# Substitutions in a minibinder against ribosomal protein bS20c

The target is small ribosomal subunit protein bS20c from Bacillariophyta.

Target sequence: MANSKSAVKRIRINKRNRLQNRFYKSSVKTLSKMFLKRLDEYKISQNPNDKFKAQILLSTLYSLIDKACKKNVFPKNQAARKKSQLALKLKNT

Starting minibinder: MTIADYAFYLLDLMEDEEAEQKVIDGIKAMVVAFDGSDDEILLFYIGELADRTKSKKVKKALKKAAKKIKKRSQ

Folding the sequences together gives this model.
Amino acid sequence: MANSKSAVKRIRINKRNRLQNRFYKSSVKTLSKMFLKRLDEYKISQNPNDKFKAQILLSTLYSLIDKACKKNVFPKNQAARKKSQLALKLKNT
Amino acid sequence: MTIADYAFYLLDLMEDEEAEQKVIDGIKAMVVAFDGSDDEILLFYIGELADRTKSKKVKKALKKAAKKIKKRSQ
Repeated sequence: MANSKSAVKRIRINKRNRLQNRFYKSSVKTLSKMFLKRLDEYKISQNPNDKFKAQILLSTLYSLIDKACKKNVFPKNQAARKKSQLALKLKNT
Repeated sequence: MTIADYAFYLLDLMEDEEAEQKVIDGIKAMVVAFDGSDDEILLFYIGELADRTKSKKVKKALKKAAKKIKKRSQ
């Protein structure tokens, strides 16, 4: 049986990992919704600045999804599929 | 360094109970450093950090930061 000190360390690490995983998941979820909203705004306005704002957010999402994948928050296929789906949305707009 | 990268940095710093003032200073610096960037993303992360801190002082600093960003967005 692990001693009290070792058990406390494992609890702290597990809590940190759960906190970070939830933070990655909420970030990807909300930023994806923002990206789609910005594309919808561009469809209406036809303003190049609105498209530019969506492109910048997509770049942020790519970096974030890759980091989450490295942290094992998402499997590689799920991360690749998400990035591909977001990129396709921009291409078709 | 993106807004997201900075938010994750503050999240990690919040785990250190002795770093409370560093977190507060970091929040103030974030508002200034990302002025003119993307206020919608910035406000999202401020809300997420506020939901995850147990420190009343850190939460107060995050609320102040949100007010400053909303004022400059008008």

All structures and binding effects here are model predictions, and experiments might show otherwise.

## Step 1: A to R at position 7, E to D at position 40

In the starting binder, A7 rests against target F23, while E40 touches target M34 and forms a salt bridge with R38. With both substitutions, the design is a far poorer predicted binder and cannot be placed reliably on the target. Arginine may crowd F23, or the shorter aspartate may fall short of R38, but the effects cannot be separated.

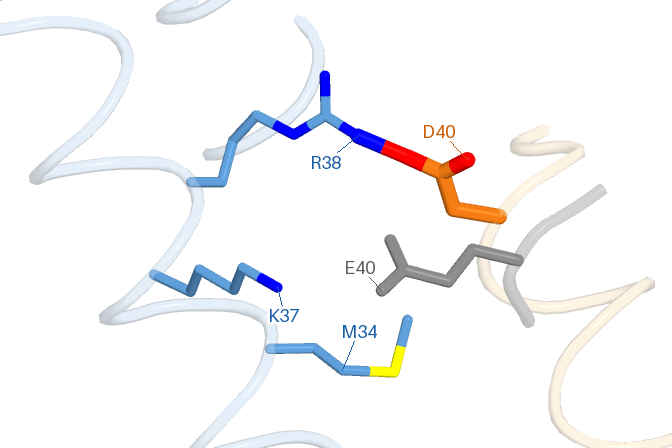
E to D at position 40 near target M34, K37 and R38, with the old side chain gray, the new one orange and target residues blue. Dashes in these pictures mark polar contacts in a single prediction; the text counts only contacts that most of the models share.

## Step 2: Y to F at position 45

Binder Y45, in helix 3, lies against target F23 and S27 and hydrogen-bonds to S27. Removing its hydroxyl gives a much poorer predicted binder than the start. Phenylalanine still touches both residues and adds target L31, but the hydrogen bond is gone, as is one between binder E48 and target S26. These polar links probably help align the helix.

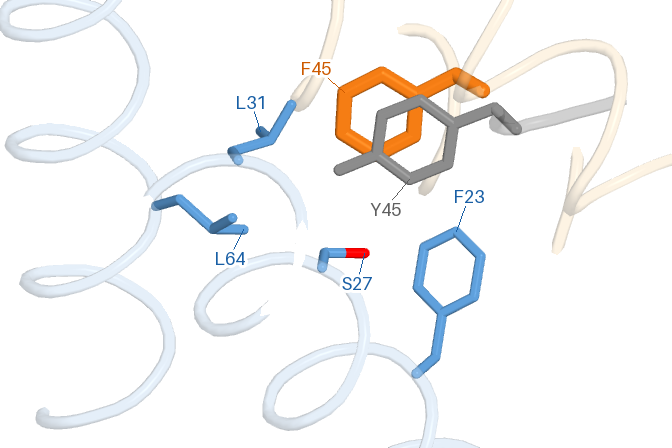
Y to F at position 45, with target F23, S27, L31 and L64.

## Step 3: E to S at position 15, R to F at position 52

Binder E15 contacts target R16, and binder R52 touches target F23 while sitting near the similarly charged R22. The variant is a better predicted binder and becomes the best design so far, carrying both substitutions forward. S15 only grazes R16, whereas F52 lies against target L19, R22 and F23. Trading charge repulsion for nonpolar contact is a plausible reason, though neither substitution is tested alone.

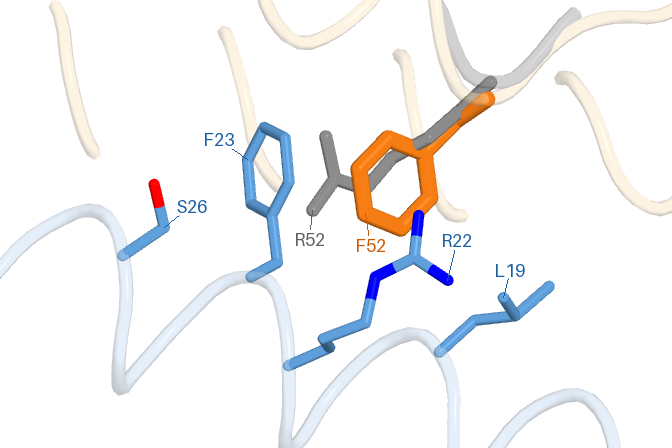
R to F at position 52, with target L19, R22, F23 and S26.

## Step 4: I to N at position 41

Binder I41, in helix 3, sits against target L31. Asparagine here makes a far poorer predicted binder than the best design so far. No dependable bound arrangement emerges, perhaps because a polar amide gives up water without finding a partner on this nonpolar patch.

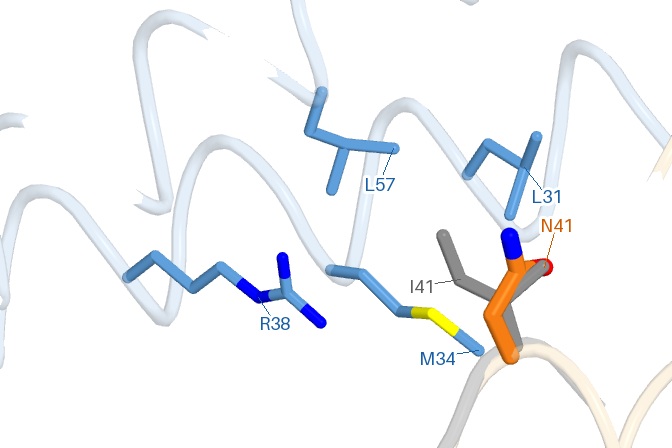
I to N at position 41, overlaid on the earlier design's pose, with target L31, M34, R38 and L57.

## Step 5: E to Y at position 40

Binder E40 touches target M34 and pairs with R38. The tyrosine variant is a much poorer predicted binder. Y40 instead contacts target L57 and hydrogen-bonds to the backbone of target K53, and binder D38 also loses its salt bridge to R38. The new contacts apparently cannot replace the charge pairing.

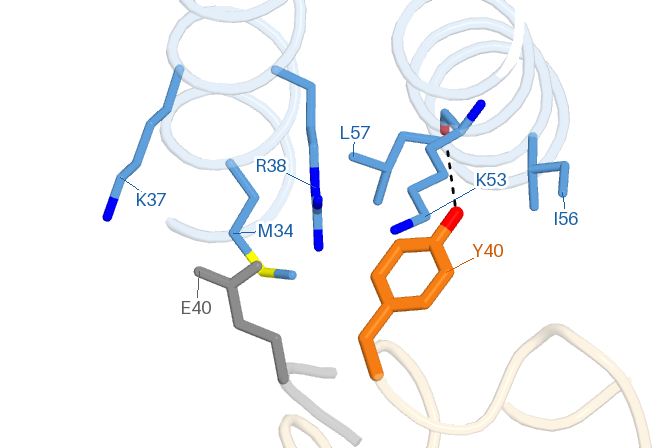
E to Y at position 40, with target M34, R38, K53 and L57.

## Step 6: F to L at position 44, Y to R at position 45

Binder F44 spans target S26, S27, T30 and M34, while its neighbor Y45 touches target F23 and hydrogen-bonds to S27. Replacing both yields a far poorer predicted binder, with no trustworthy placement. Losing two adjacent rings probably strips helix 3 of much of its contact surface, although either substitution could dominate.

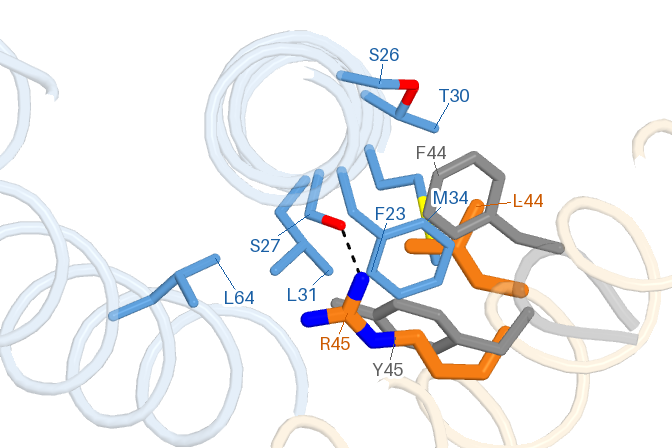
F to L at position 44 and Y to R at position 45, with target F23, S27, T30 and M34.

## Step 7: F to W at position 44, L to E at position 49

Binder F44 lies along the target helix from S26 to M34, and binder L49 meets target F23. The result is a much poorer predicted binder whose position on the target is uncertain. Tryptophan may be too bulky, or glutamate's charge may be unwelcome beside F23.

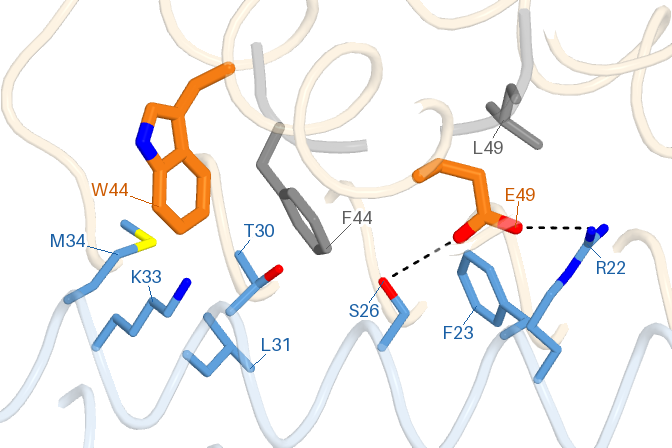
F to W at position 44 and L to E at position 49, with target F23, S26, T30 and M34.

## Step 8: E to W at position 40

Tryptophan replaces the binder glutamate that touches target M34 and pairs with R38. This design is a far poorer predicted binder and has no reliable docking. As with tyrosine, a large neutral ring seems an inadequate stand-in for an acid facing positive charge.

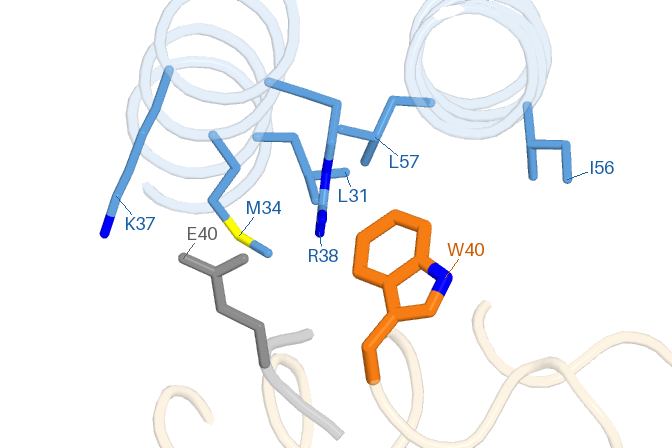
E to W at position 40, with target M34, K37, R38 and L57.

## Step 9: L to F at position 11

Binder L11, in helix 1, contacts target Q20 and F23. Phenylalanine makes a better predicted binder and joins S15 and F52 in the best design so far. F11 keeps both contacts and reaches target L19. Nearby, binder F8 gains target S27 while binder A7 leaves F23. The larger ring probably covers the patch around L19 and F23 more fully.

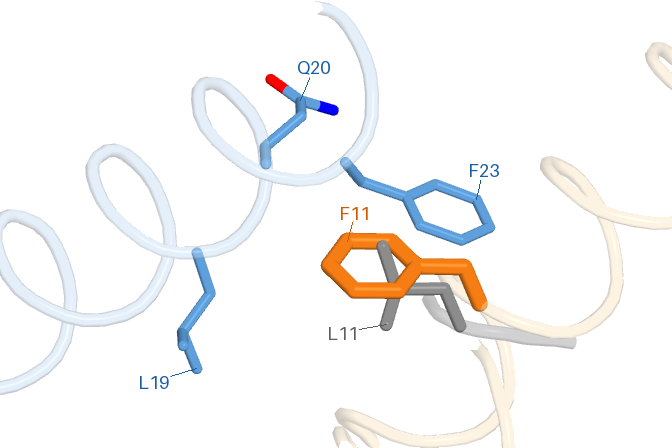
L to F at position 11, with target L19, Q20 and F23.

## Step 10: T to S at position 2, F to D at position 11

Binder T2, in a loop, only brushes target T60, whereas F11 covers target L19, Q20 and F23. Together the substitutions produce a far poorer predicted binder. S2 makes no consistent contact, and D11 retains only F23. Putting a charge in place of the ring is the likelier cause, though it is not isolated.

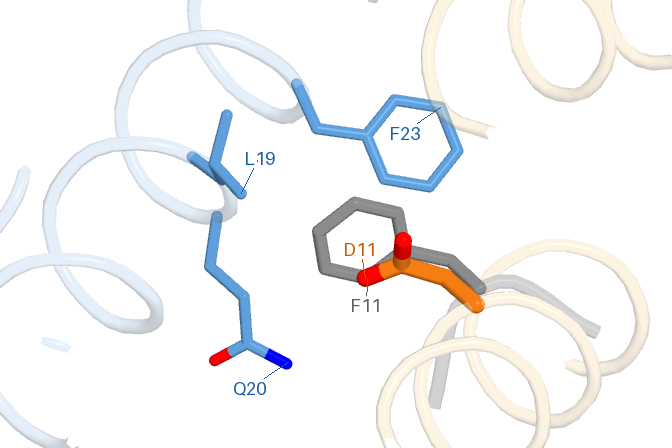
F to D at position 11, with target L19, Q20 and F23.

## Step 11: F to G at position 44

Glycine removes the binder ring that covers target S26, S27, T30 and M34. The variant is a poorer predicted binder. G44 scarcely reaches M34, and salt bridges from binder D38 to target R38 and binder E40 to target K37 disappear. Binder I41 and Y45 pick up contacts, but these apparently do not make up for the missing ring.

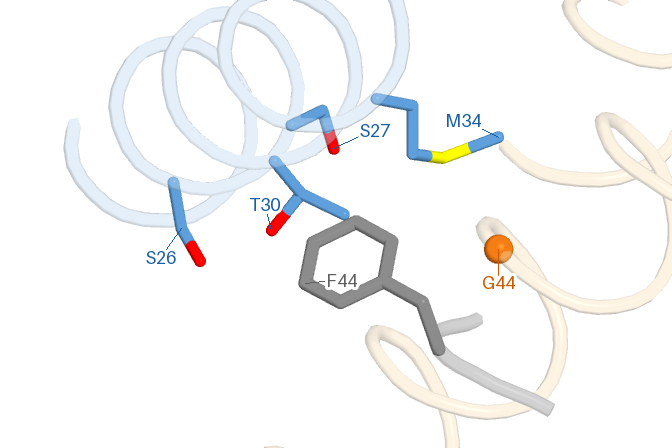
F to G at position 44, with target S26, S27, T30 and M34.

## Step 12: D to Q at position 38, Y to F at position 45

The binder's loop residue D38 pairs with target R38, and its Y45 touches target F23 and hydrogen-bonds to S27. Changing both gives a much poorer predicted binder. Q38 rests on target I56, F45 meets target F23 and L31, and both polar links are lost. Step 2 suggests that the missing hydroxyl could be enough, leaving the contribution of D38 unclear.

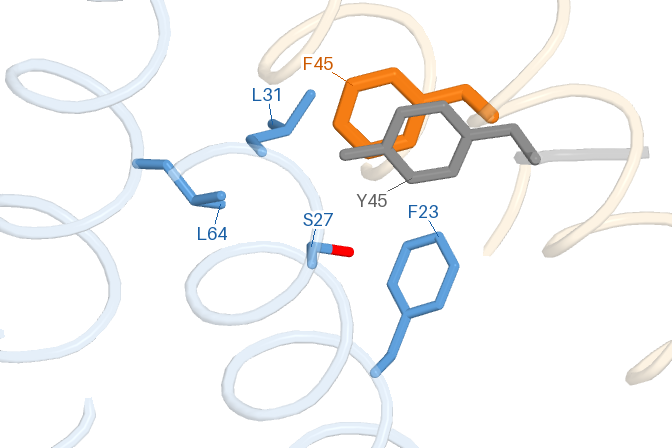
Y to F at position 45, with target F23, S27, L31 and L64.

## Step 13: Y to F at position 45

Binder Y45, which contacts target F23 and S27, now changes alone in the best design so far. Once more, the outcome is a far poorer predicted binder. F45 touches target S27 and L31 but loses F23 and the hydrogen bond. Since binder D38 is intact, this strengthens the case for the hydroxyl.

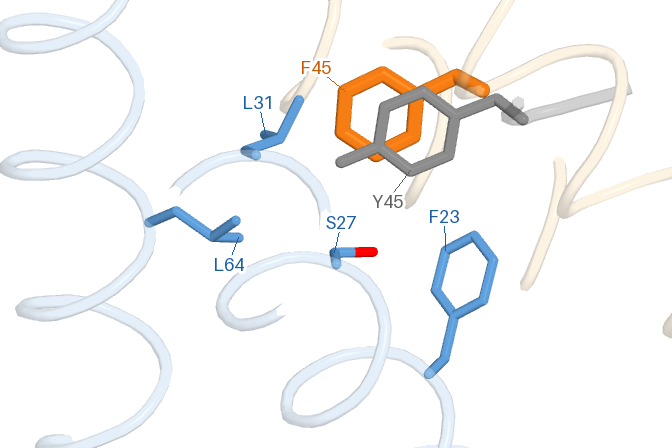
Y to F at position 45, beside target F23, S27, L31 and L64.

## Step 14: I to F at position 41

Binder I41 now sits against target L31 and M34. With phenylalanine, the design is a much poorer predicted binder. F41 keeps both contacts and adds target T60, while binder F8 loses target S27. The contacts do not readily explain so large a drop. Alongside the asparagine result, it suggests that both shape and nonpolar character matter here.

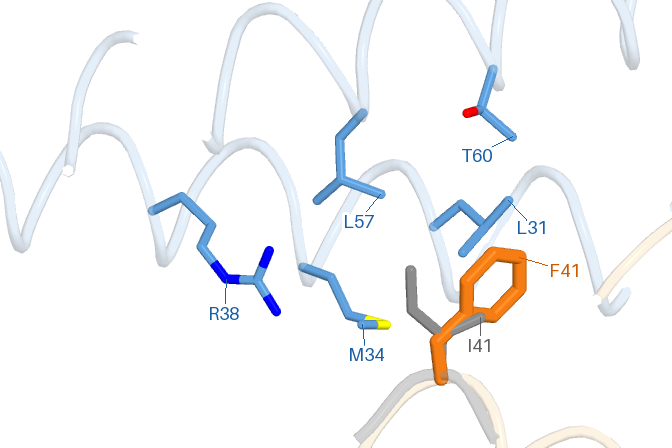
I to F at position 41, with target L31, M34, L57 and T60.

## Step 15: Y to M at position 45

A flexible methionine replaces the binder tyrosine that lies on target F23 and hydrogen-bonds to S27. A far poorer predicted binder results. M45 touches only F23, and binder E40 loses its salt bridge to target K37. Like phenylalanine, methionine lacks the hydroxyl that this site appears to need.

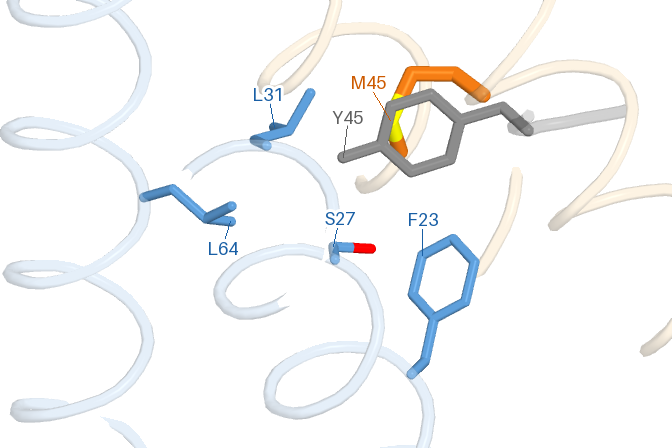
Y to M at position 45, with target F23, S27, L31 and L64.

## Step 16: F to Q at position 44, F to T at position 52

Binder F44 covers target S26, S27, T30 and M34, and binder F52 covers target L19, R22 and F23. The double variant is a much poorer predicted binder, without a convincing bound arrangement. Smaller polar side chains probably give up too much nonpolar contact along helix 3, though each one's share is unknown.

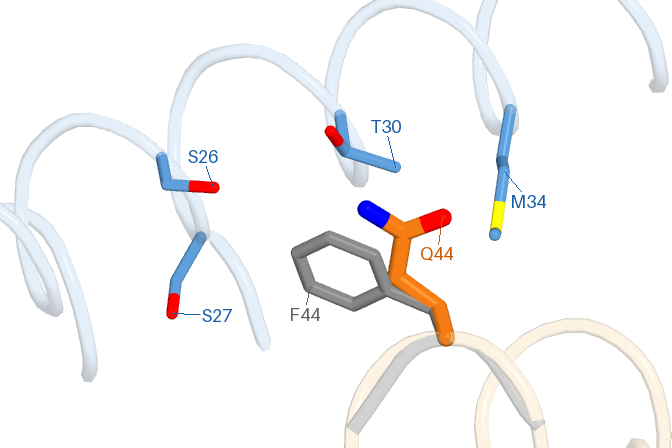
F to Q at position 44, overlaid on the earlier design's pose, with target S26, S27, T30 and M34.

## Step 17: F to L at position 8, L to F at position 49

Binder F8 reaches target F23, Y24, S27 and L64, and binder L49 also touches F23. Swapping them makes a far poorer predicted binder. L8 keeps only F23, F49 has no lasting target contact, and binder F11, E40 and E48 each lose an interaction. Leucine may underfill the first site, or phenylalanine may fit badly at the second.

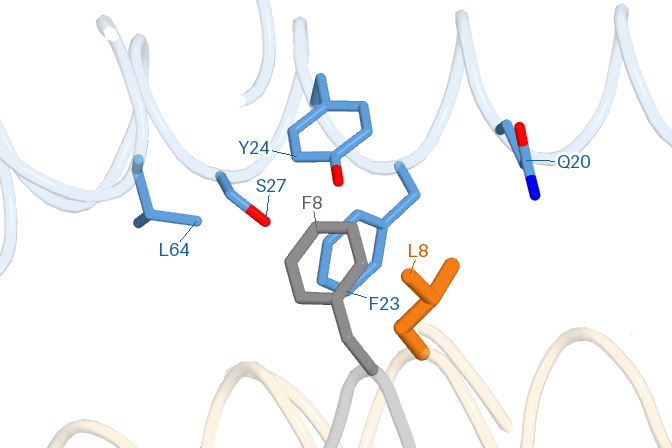
F to L at position 8, with target F23, Y24, S27 and L64.

## Step 18: F to M at position 52

Binder F52 lies against target L19, R22 and F23. The methionine variant is about as good a predicted binder, and F52 stays. M52 holds R22 and F23 without L19, suggesting that a sizable, uncharged, nonpolar side chain matters more here than a ring.

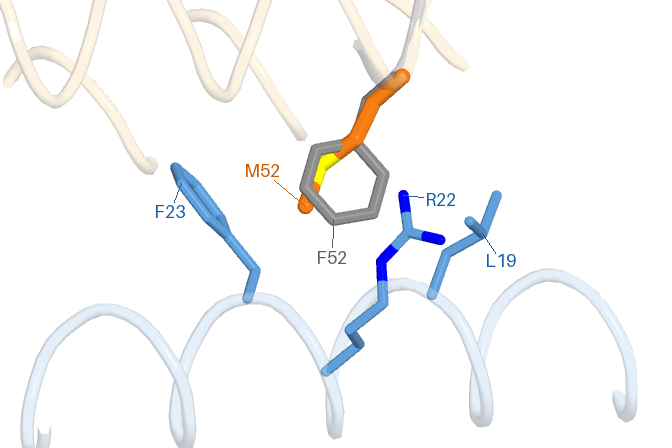
F to M at position 52, with target L19, R22 and F23.

## The final design

The best design overall is the one from step 9, a far better predicted binder than the start, with a confidently modelled interface. It carries L to F at position 11, E to S at position 15 and R to F at position 52.

Final sequence: MTIADYAFYLFDLMSDEEAEQKVIDGIKAMVVAFDGSDDEILLFYIGELADFTKSKKVKKALKKAAKKIKKRSQ

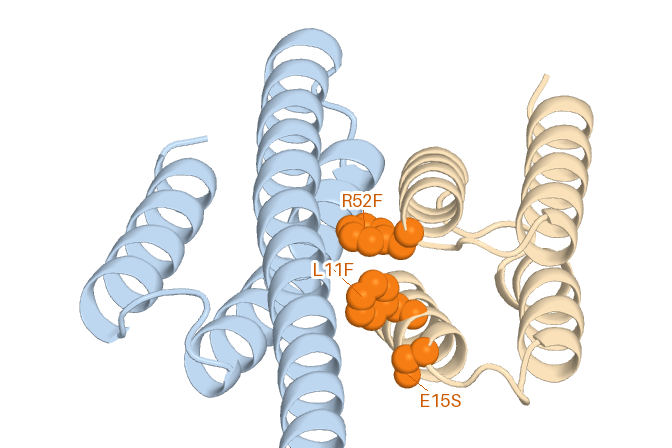
The whole final complex, with the target pale blue, the binder pale orange and side chains that differ from the start as orange spheres.

## What this target wants from a binder

The predictions favor nonpolar side chains around target F23, supplied by binder F8, F11, L49 and either phenylalanine or methionine at position 52. Further along the target helix, they favor binder F44 across S26 to M34, isoleucine at position 41 against L31 and M34, and tyrosine at position 45 for its hydrogen bond to S27. The binder's acids complete the modelled interface: E40 pairs with target K37 and R38, D38 with target R38 and D5 with target K67, while E48 hydrogen-bonds to target S26. Of these, only E40 is tested alone.

The predictions disfavor large rings at binder position 40, a polar or bulkier residue at 41, removing the side chain at 44 and losing the hydroxyl at 45. Paired substitutions argue, less certainly, against placing charges at binder positions 7, 11 or 49 beside target F23, or a positive charge near target R22.